Target, a lipoyl-binding domain-containing protein from Acidobacteriota: MLKVKAWLTHKGVRKAPMHSGYRPAAFFFPDHPTSAAIRLLDREELLPGERAIVEIMPVSESLVGNPSPGTIVKIGESPRHIVGQLEIIEVIRTPF

Starting binder: SEYLELAEKIIYRIMKTALDEVKEEARENGLDKEDIRAKYFRAGVGLSEILYEAGASQELFEVMWKVNDELFDIIDALQ

In silico complex, binder last:
């Protein structure tokens, strides 16, 4: 199982709040995104302009790589429609 | 090339079908443009992941992203 802990910033391009279960594309590799479900840990919604620590569950582990802490990963609806960013805190790999 | 033109038509049909299904859901459930865009894009990313596993060429990815941008333009034009 793969989880990614990160600071998520809602950039405000998307006007609606983000909720747990929101599943944008995460561009760990710029040309090869993977869907990544977002889990808010301390709130029900993240408003435009806000920043919070989240857990990310990527669909394709091969498209995550091993980003170092502090790496910036764009999230969006395409390479041209970036709605937020992740600042990586930790990639958590469990054997189960 | 004729291969890439055929691929574009096939990809468009696949992604347009996904968009039409999301638009129908949106009409039934009152979803707004942002929700339509997000739900549609799950299909686009899914196709991208499939092409990646299949070893698709960079040119084919460029075609897919071109089609995706065209369909986003349609979504953005919705009232």
């Amino acid at each position: 199982m793969l989880k990614v802990k990160a600071w998520l910033t809602h950039k405000g391009v998307r006007k609606a709040p983000m909720h747990s279960g929101y599943r944008p594309a995460a561009f760990f590799f710029p040309d090869h995104p993977t869907s990544a479900a977002i889990r808010l840990l301390d709130r029900e919604e993240l408003l435009p302009g806000e920043r919070a620590i989240v857990e990310i569950m990527p669909v394709s582990e091969s498209l995550v790589g091993n980003p170092s802490p502090g790496t910036i990963v764009k999230i969006g609806e395409s390479p041209r429609h970036i709605v937020g960013q992740l600042e990586i805190i930790e990639v958590i790999r469990t054997p189960f | 090339s004729e291969y890439l033109e055929l691929a574009e038509k096939i990809i468009y049909r696949i992604m347009k079908t996904a968009l039409d299904e999301v638009k129908e859901e949106a009409r039934e459930n009152g979803l707004d443009k942002e929700d339509i865009r997000a739900k549609y894009f799950r299909a686009g990313v899914g196709l991208s992941e499939i092409l990646y596993e299949a070893g698709a060429s960079q040119e084919l990815f460029e075609v897919m992203w071109k089609v995706n941008d065209e369909l986003f333009d349609i979504i953005d034009a919705l009232q």

All structures and binding changes here were predicted by computer, not measured in the lab.

## Mutant 1: Q58M

With Q58M, the predicted result was weaker binding than the starting design, which remained the template (the best design so far). Binder Q58, in helix 3, had only grazed target D31 and H32. The mutant could not be placed reliably, so its contacts offered no explanation.

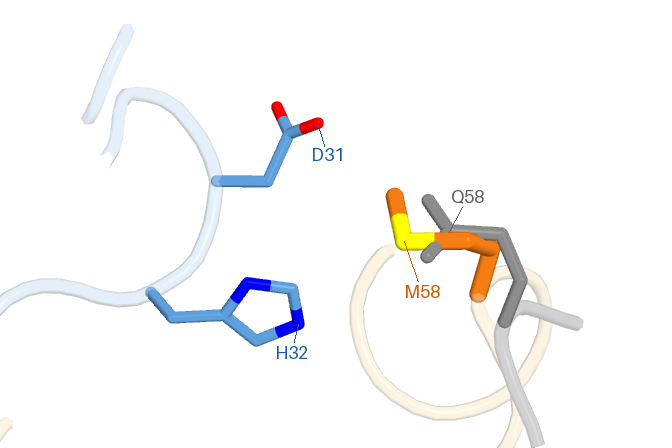
Q58M beside target D31 and H32, with the old side chain gray, the new one orange and target residues blue. In every panel, a dashed line is a polar contact in that particular model; some don't hold up in repeat predictions, and the text doesn't count them.

## Mutant 2: Y52F

The expected effect of Y52F on affinity was negligible, and the template stayed. In helix 2, phenylalanine rested against target H32 and L63 just as tyrosine had, suggesting that the hydroxyl contributed little.

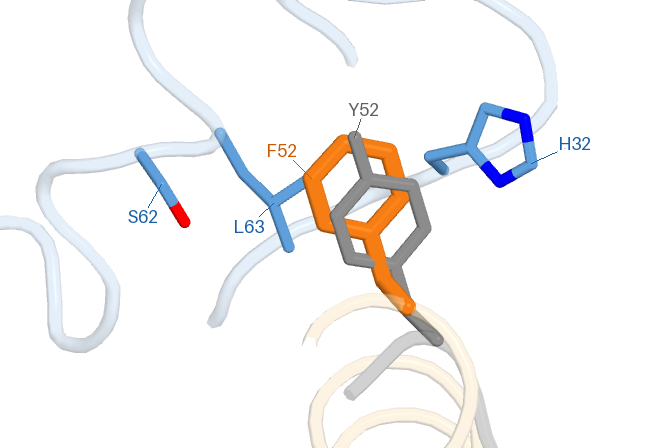
Y52F with target H32, S62 and L63.

## Mutant 3: E34Y/A38P

The binder bearing E34Y/A38P performed like the template in prediction and was not kept. In helix 2, E34 had touched target R14 and hydrogen-bonded to the backbone of K15 and A16, whereas tyrosine found no lasting partner. Proline settled against target E77, which alanine had only brushed. Losses and gains may have cancelled.

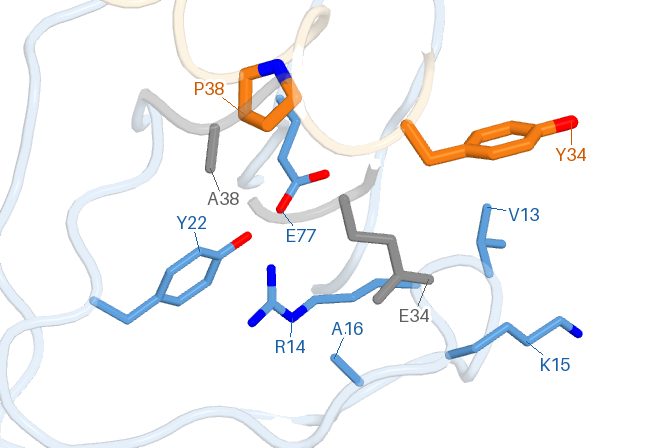
E34Y/A38P with target V13, R14, K15, A16, Y22 and E77.

## Mutant 4: F72R

Taking on F72R cost the binder predicted affinity. The helix 3 phenylalanine had lain against target E77 and S78, and the mutant had no dependable placement. Arginine might have paired with E77, but repulsion from nearby target R80 could have outweighed that.

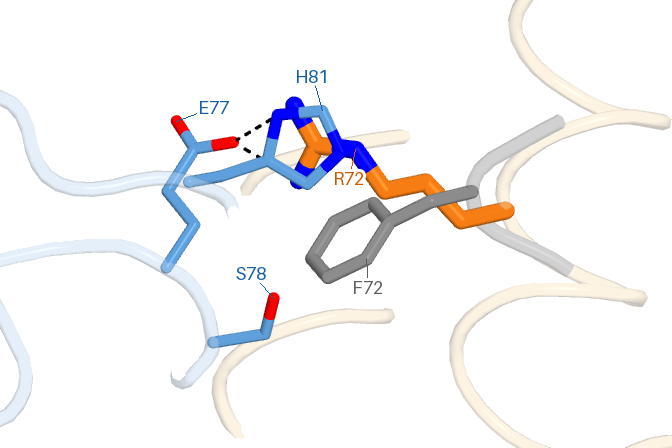
F72R with target E77, S78 and H81.

## Mutant 5: F61K

The modelled effect of F61K on affinity was severely detrimental. F61, in helix 3, had leaned on target H32, and with lysine the model settled on no clear complex. A flexible, charged chain was probably a poor substitute for a flat ring against histidine.

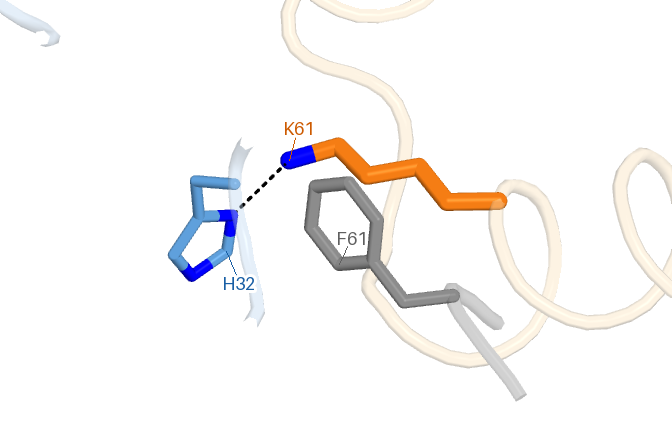
F61K beside target H32.

## Mutant 6: D35K

The binder bearing D35K underperformed the template in prediction, and its position on the target was uncertain. D35, in helix 2, had sat at the edge of target R14. Reversing its charge plausibly turned a weak attraction into repulsion.

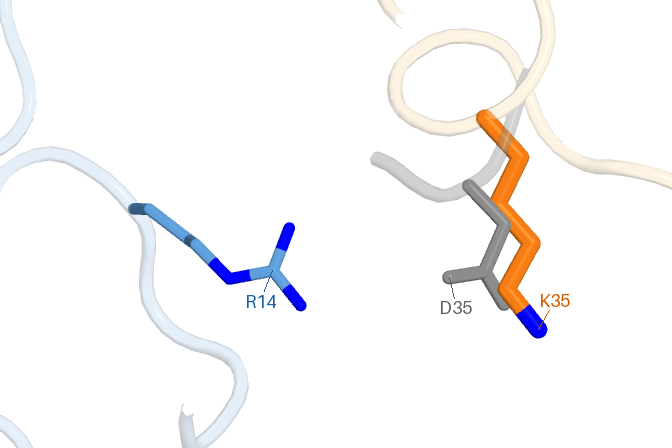
D35K beside target R14.

## Mutant 7: F72H

F72H brought a predicted improvement in binding and became the template. Histidine kept phenylalanine's contact with target S78 and made a hydrogen bond to the E77 backbone, while binder R37 gained one to target H81. This patch seemed to reward a side chain able to engage its polar groups.

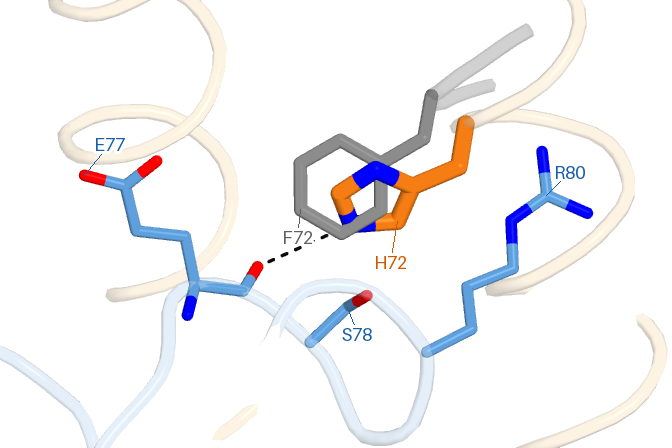
F72H with target E77, S78 and R80.

## Mutant 8: H72D

The computed effect of H72D on affinity was beneficial, and aspartate was carried forward. It gave up the bond to the target's E77 backbone but hydrogen-bonded to S78 and formed a salt bridge with R80. That apparently outweighed hydrogen bonds lost from binder E34 to target A16 and from binder E49 to target S60. A preference for negative charge here also fitted the F72R result.

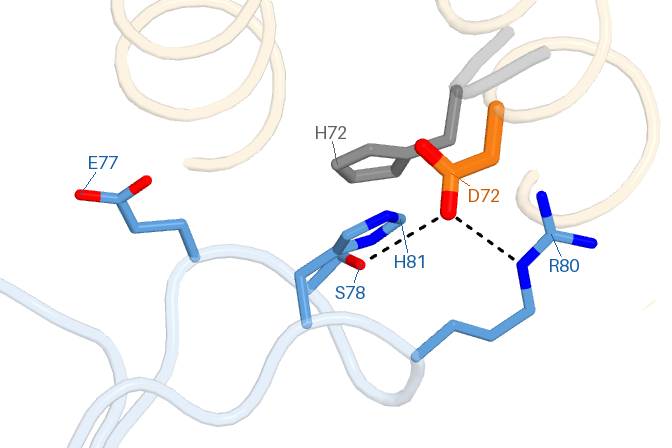
H72D with target E77, S78, R80 and H81.

## Mutant 9: F61I

The binder bearing F61I fell far below the template in predicted binding. Isoleucine still touched target H32, although a salt bridge from binder D35 to target R14 disappeared. These contacts hardly explained so large a drop. Together with F61K, it suggested that ring shape mattered beyond hydrophobicity.

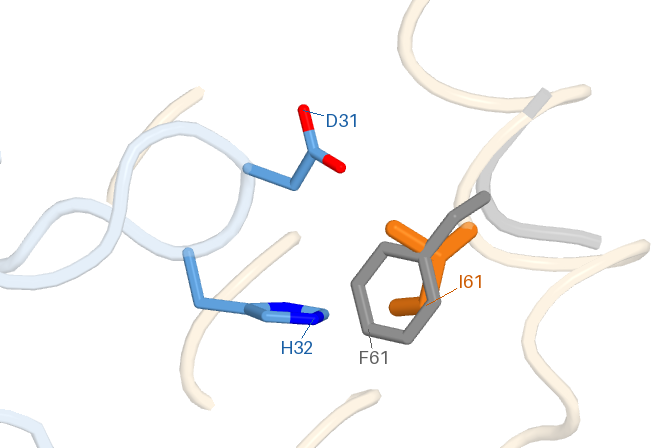
F61I with target D31 and H32.

## Mutant 10: V45H

With V45H, the result was a large predicted loss of binding. Valine, midway along helix 2, had nestled against target T34 and S35. No reliable arrangement emerged for histidine, whose bigger, polar ring may not have fitted so close to the target.

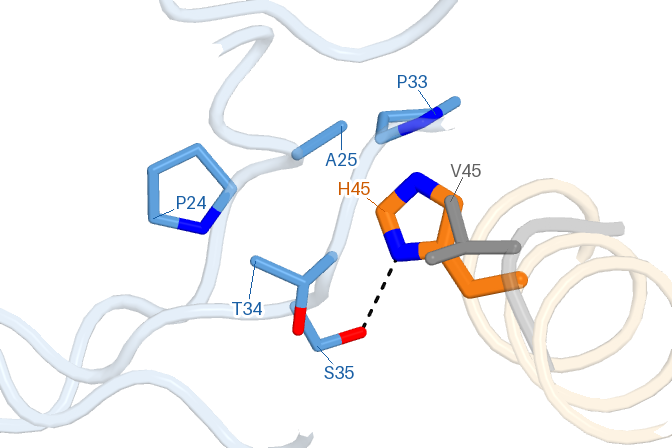
V45H with target P24, A25, P33, T34 and S35.

## Mutant 11: F41I

The expected effect of F41I on affinity was detrimental. In helix 2, phenylalanine had spanned target A25, E77, S78 and P79, while isoleucine reached only E77 and S78. Hydrogen bonds from binder E34 and E49 returned without rescuing the mutant. The branched side chain may have occupied this space awkwardly.

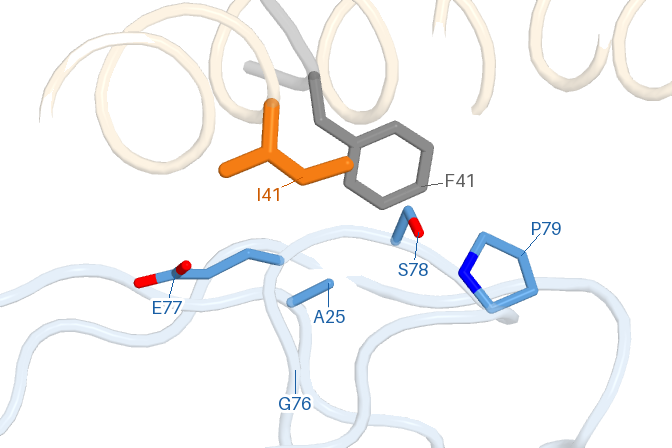
F41I with target A25, G76, E77, S78 and P79.

## Mutant 12: E49R/E53Y

The binder bearing E49R/E53Y badly underperformed the template in prediction. In helix 2, E49 had hydrogen-bonded to target T34 and the S35 backbone and touched V59 and L63, but arginine merely skimmed V59 and S60. Tyrosine preserved E53's hydrogen bond to target S62. The contacts pointed toward position 49, though neither edit was tested alone.

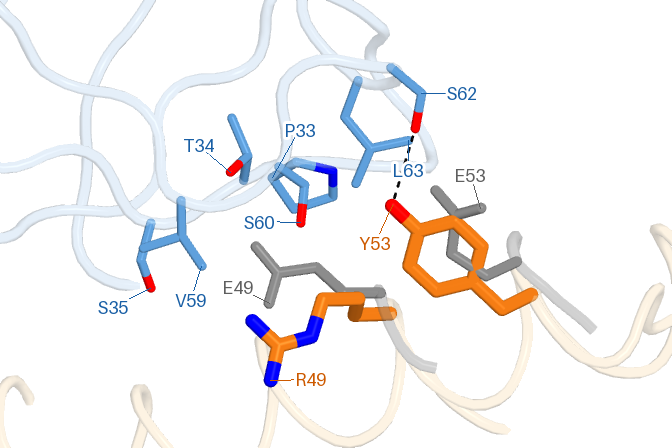
E49R/E53Y with target P33, T34, S35, V59, S60, S62 and L63.

## Mutant 13: E34K/N68V

Taking on E34K/N68V led to a steep predicted loss of binding. In this template, E34 had only faint contact with target E77, as did N68, in helix 3, with target P79. Neither replacement held a steady contact, and binder D35 lost its salt bridge to target R14. Lysine may have been unwelcome near the target's basic R14 and K15, but the two edits could not be separated.

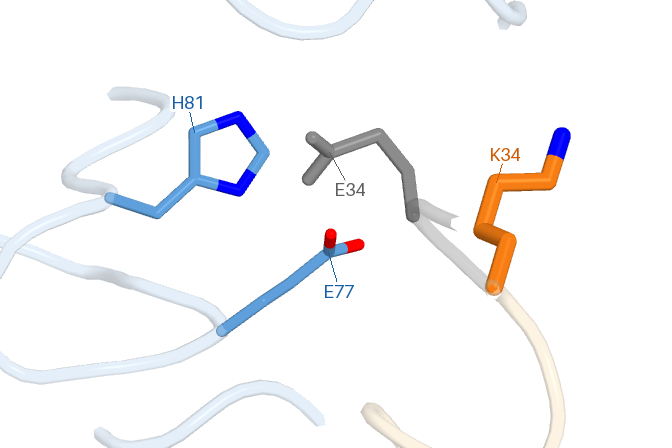
E34K with target E77 and H81.

## Mutant 14: F61R

The modelled effect of F61R on affinity was strongly detrimental, and no trustworthy complex formed. Arginine has a flat end that can stack on rings, yet it evidently could not replace phenylalanine against target H32. As with lysine, charge and flexibility may have counted against it.

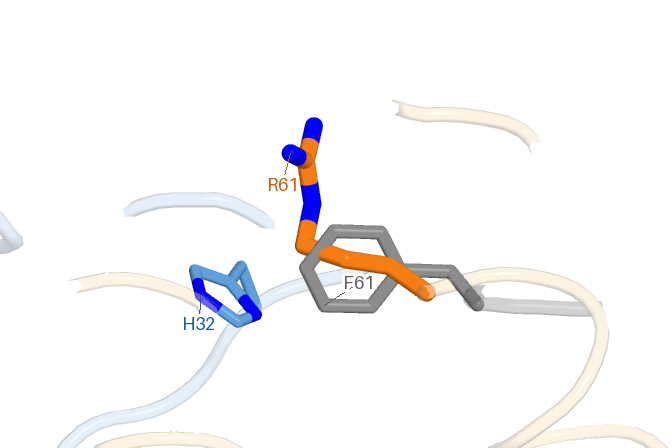
F61R beside target H32.

## Mutant 15: R37N/F61M

The binder bearing R37N/F61M trailed the template by a wide margin in prediction and could not be positioned with confidence. R37, in helix 2, had rested on target H81, and F61 on target H32. Losing the ring at 61 could have sufficed, given earlier mutants, so the cost of R37N remained unknown.

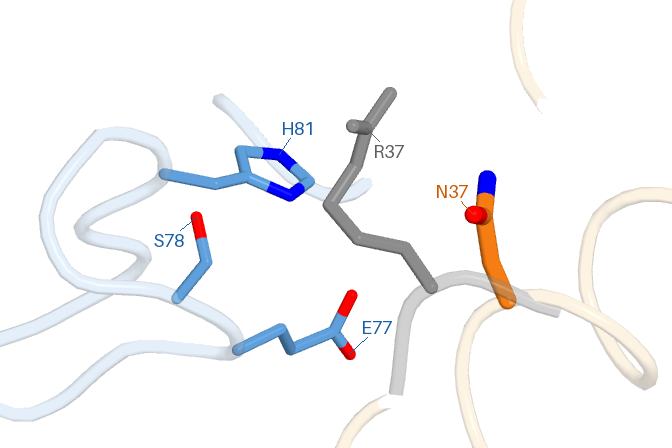
R37N with target E77, S78 and H81.

## Mutant 16: Y52N

With Y52N, predicted binding dropped sharply. Asparagine kept contact with target L63 and hydrogen-bonded to S62, but no longer reached H32. Binder R37 also came near the like-charged target R80. Since phenylalanine had been tolerated at 52, the ring's coverage of H32 was probably worth more than a new hydrogen bond.

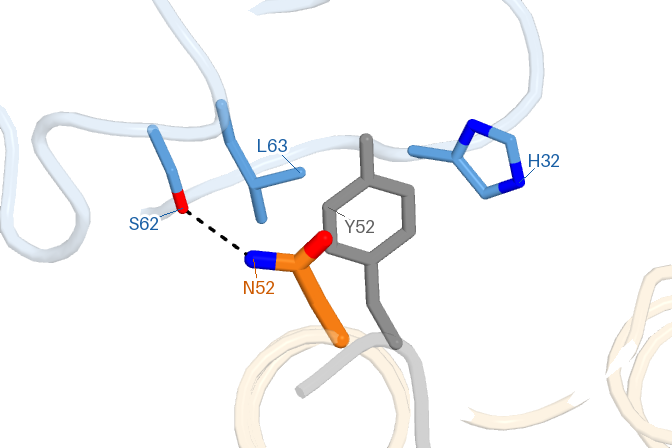
Y52N with target H32, S62 and L63.

## Mutant 17: Y52E/F61Y

The computed effect of Y52E/F61Y on affinity was heavily detrimental, leaving the binder's placement unresolved. Both original rings had touched target H32, and Y52 had also covered L63. Glutamate removed one ring, as asparagine had, so this pair could not show whether tyrosine alone would suit position 61.

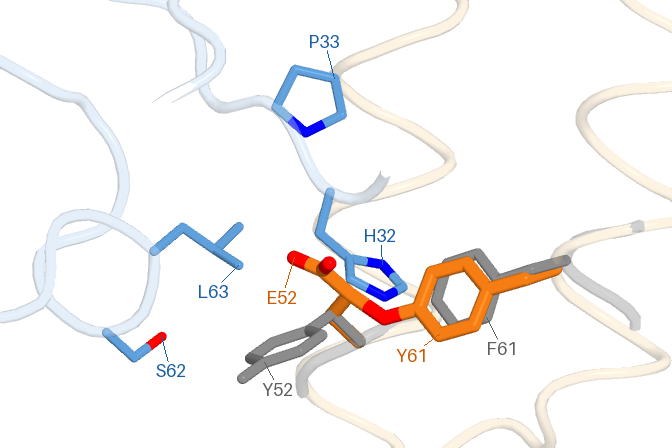
Y52E/F61Y laid onto the earlier design's pose, with target H32, P33, S62 and L63.

## Mutant 18: E49N

The binder bearing E49N underperformed the template in prediction. Asparagine hydrogen-bonded to target S60 and still touched L63, but lost glutamate's bonds to T34 and the S35 backbone. The shorter, neutral side chain seemed unable to serve those donors, which the arginine in E49R/E53Y had also left unpaired.

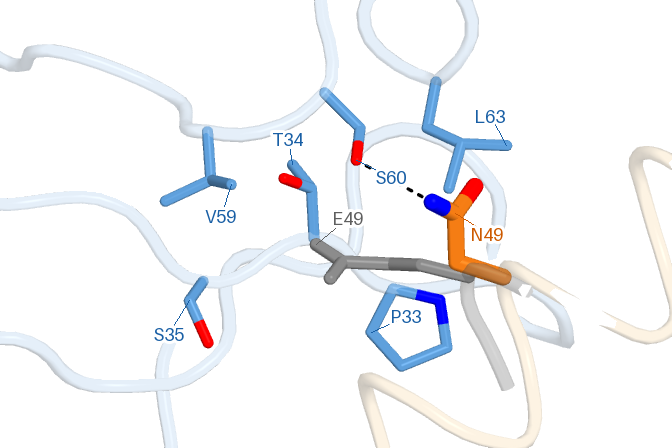
E49N with target P33, T34, S35, V59, S60 and L63.

## Mutant 19: M15L/F41G

With M15L/F41G, the result was a predicted improvement in binding, and both edits were kept. Position 15, in helix 1, had no stable target contact before or after. Glycine gave up phenylalanine's broad contact and only grazed target E77. Meanwhile binder V45 reached target P33, and hydrogen bonds returned from binder E34 to target A16 and from binder E49 to target S60.

Those same gains had accompanied the weaker F41I, so they could not explain the outcome alone. Removing the side chain may have eased the fit in a way isoleucine did not, or leucine may have steadied the binder's fold. Neither edit was isolated.

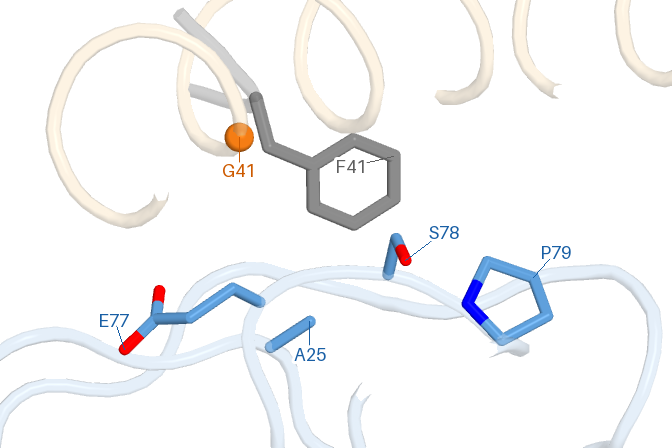
F41G with target A25, E77, S78 and P79.

## What the predictions favored

The best design was M15L/F41G/F72D relative to the start, with far better predicted binding and a confidently modelled interface.

Final binder: SEYLELAEKIIYRILKTALDEVKEEARENGLDKEDIRAKYGRAGVGLSEILYEAGASQELFEVMWKVNDELDDIIDALQ

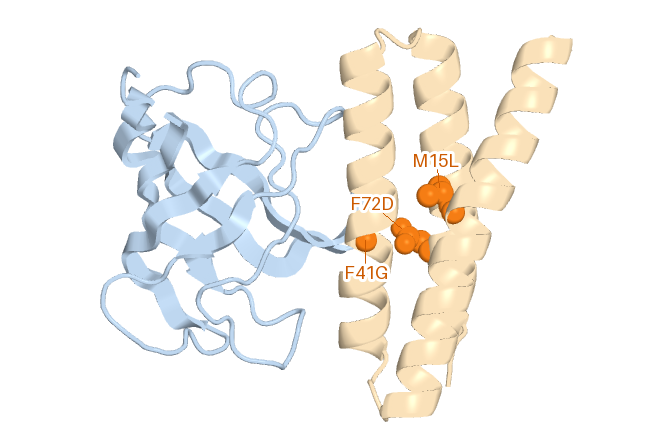
The final complex, with the target pale blue, the binder pale orange and side chains that differ from the start as orange spheres.

The predictions favored two aromatic rings against target H32: phenylalanine at binder 61, and tyrosine or phenylalanine at 52, which also covered target L63. Along helix 2, they favored compact valine at 45 against target A25, P33 and T34, and glutamate at 49, which finally hydrogen-bonded to target T34 and S60. Binder W65 lay against target P33 and P79 but was never varied.

Near target S78 and R80, the predictions favored acidic side chains. In the final complex, binder D72 hydrogen-bonded to S78, while the salt bridges to R80 came from binder D73 and D76. Binder E34 bonded to the target's K15 and A16 backbone, though one double mutant tolerated its loss, and binder R37 met target E77 and H81. Position 41 needed no ring when glycine came with M15L.

The changes to avoid, by these predictions, were positive charge at binder 35, 61 or 72, loss of the ring at 52 or 61, histidine at 45, asparagine at 49, isoleucine at 41 and methionine at 58.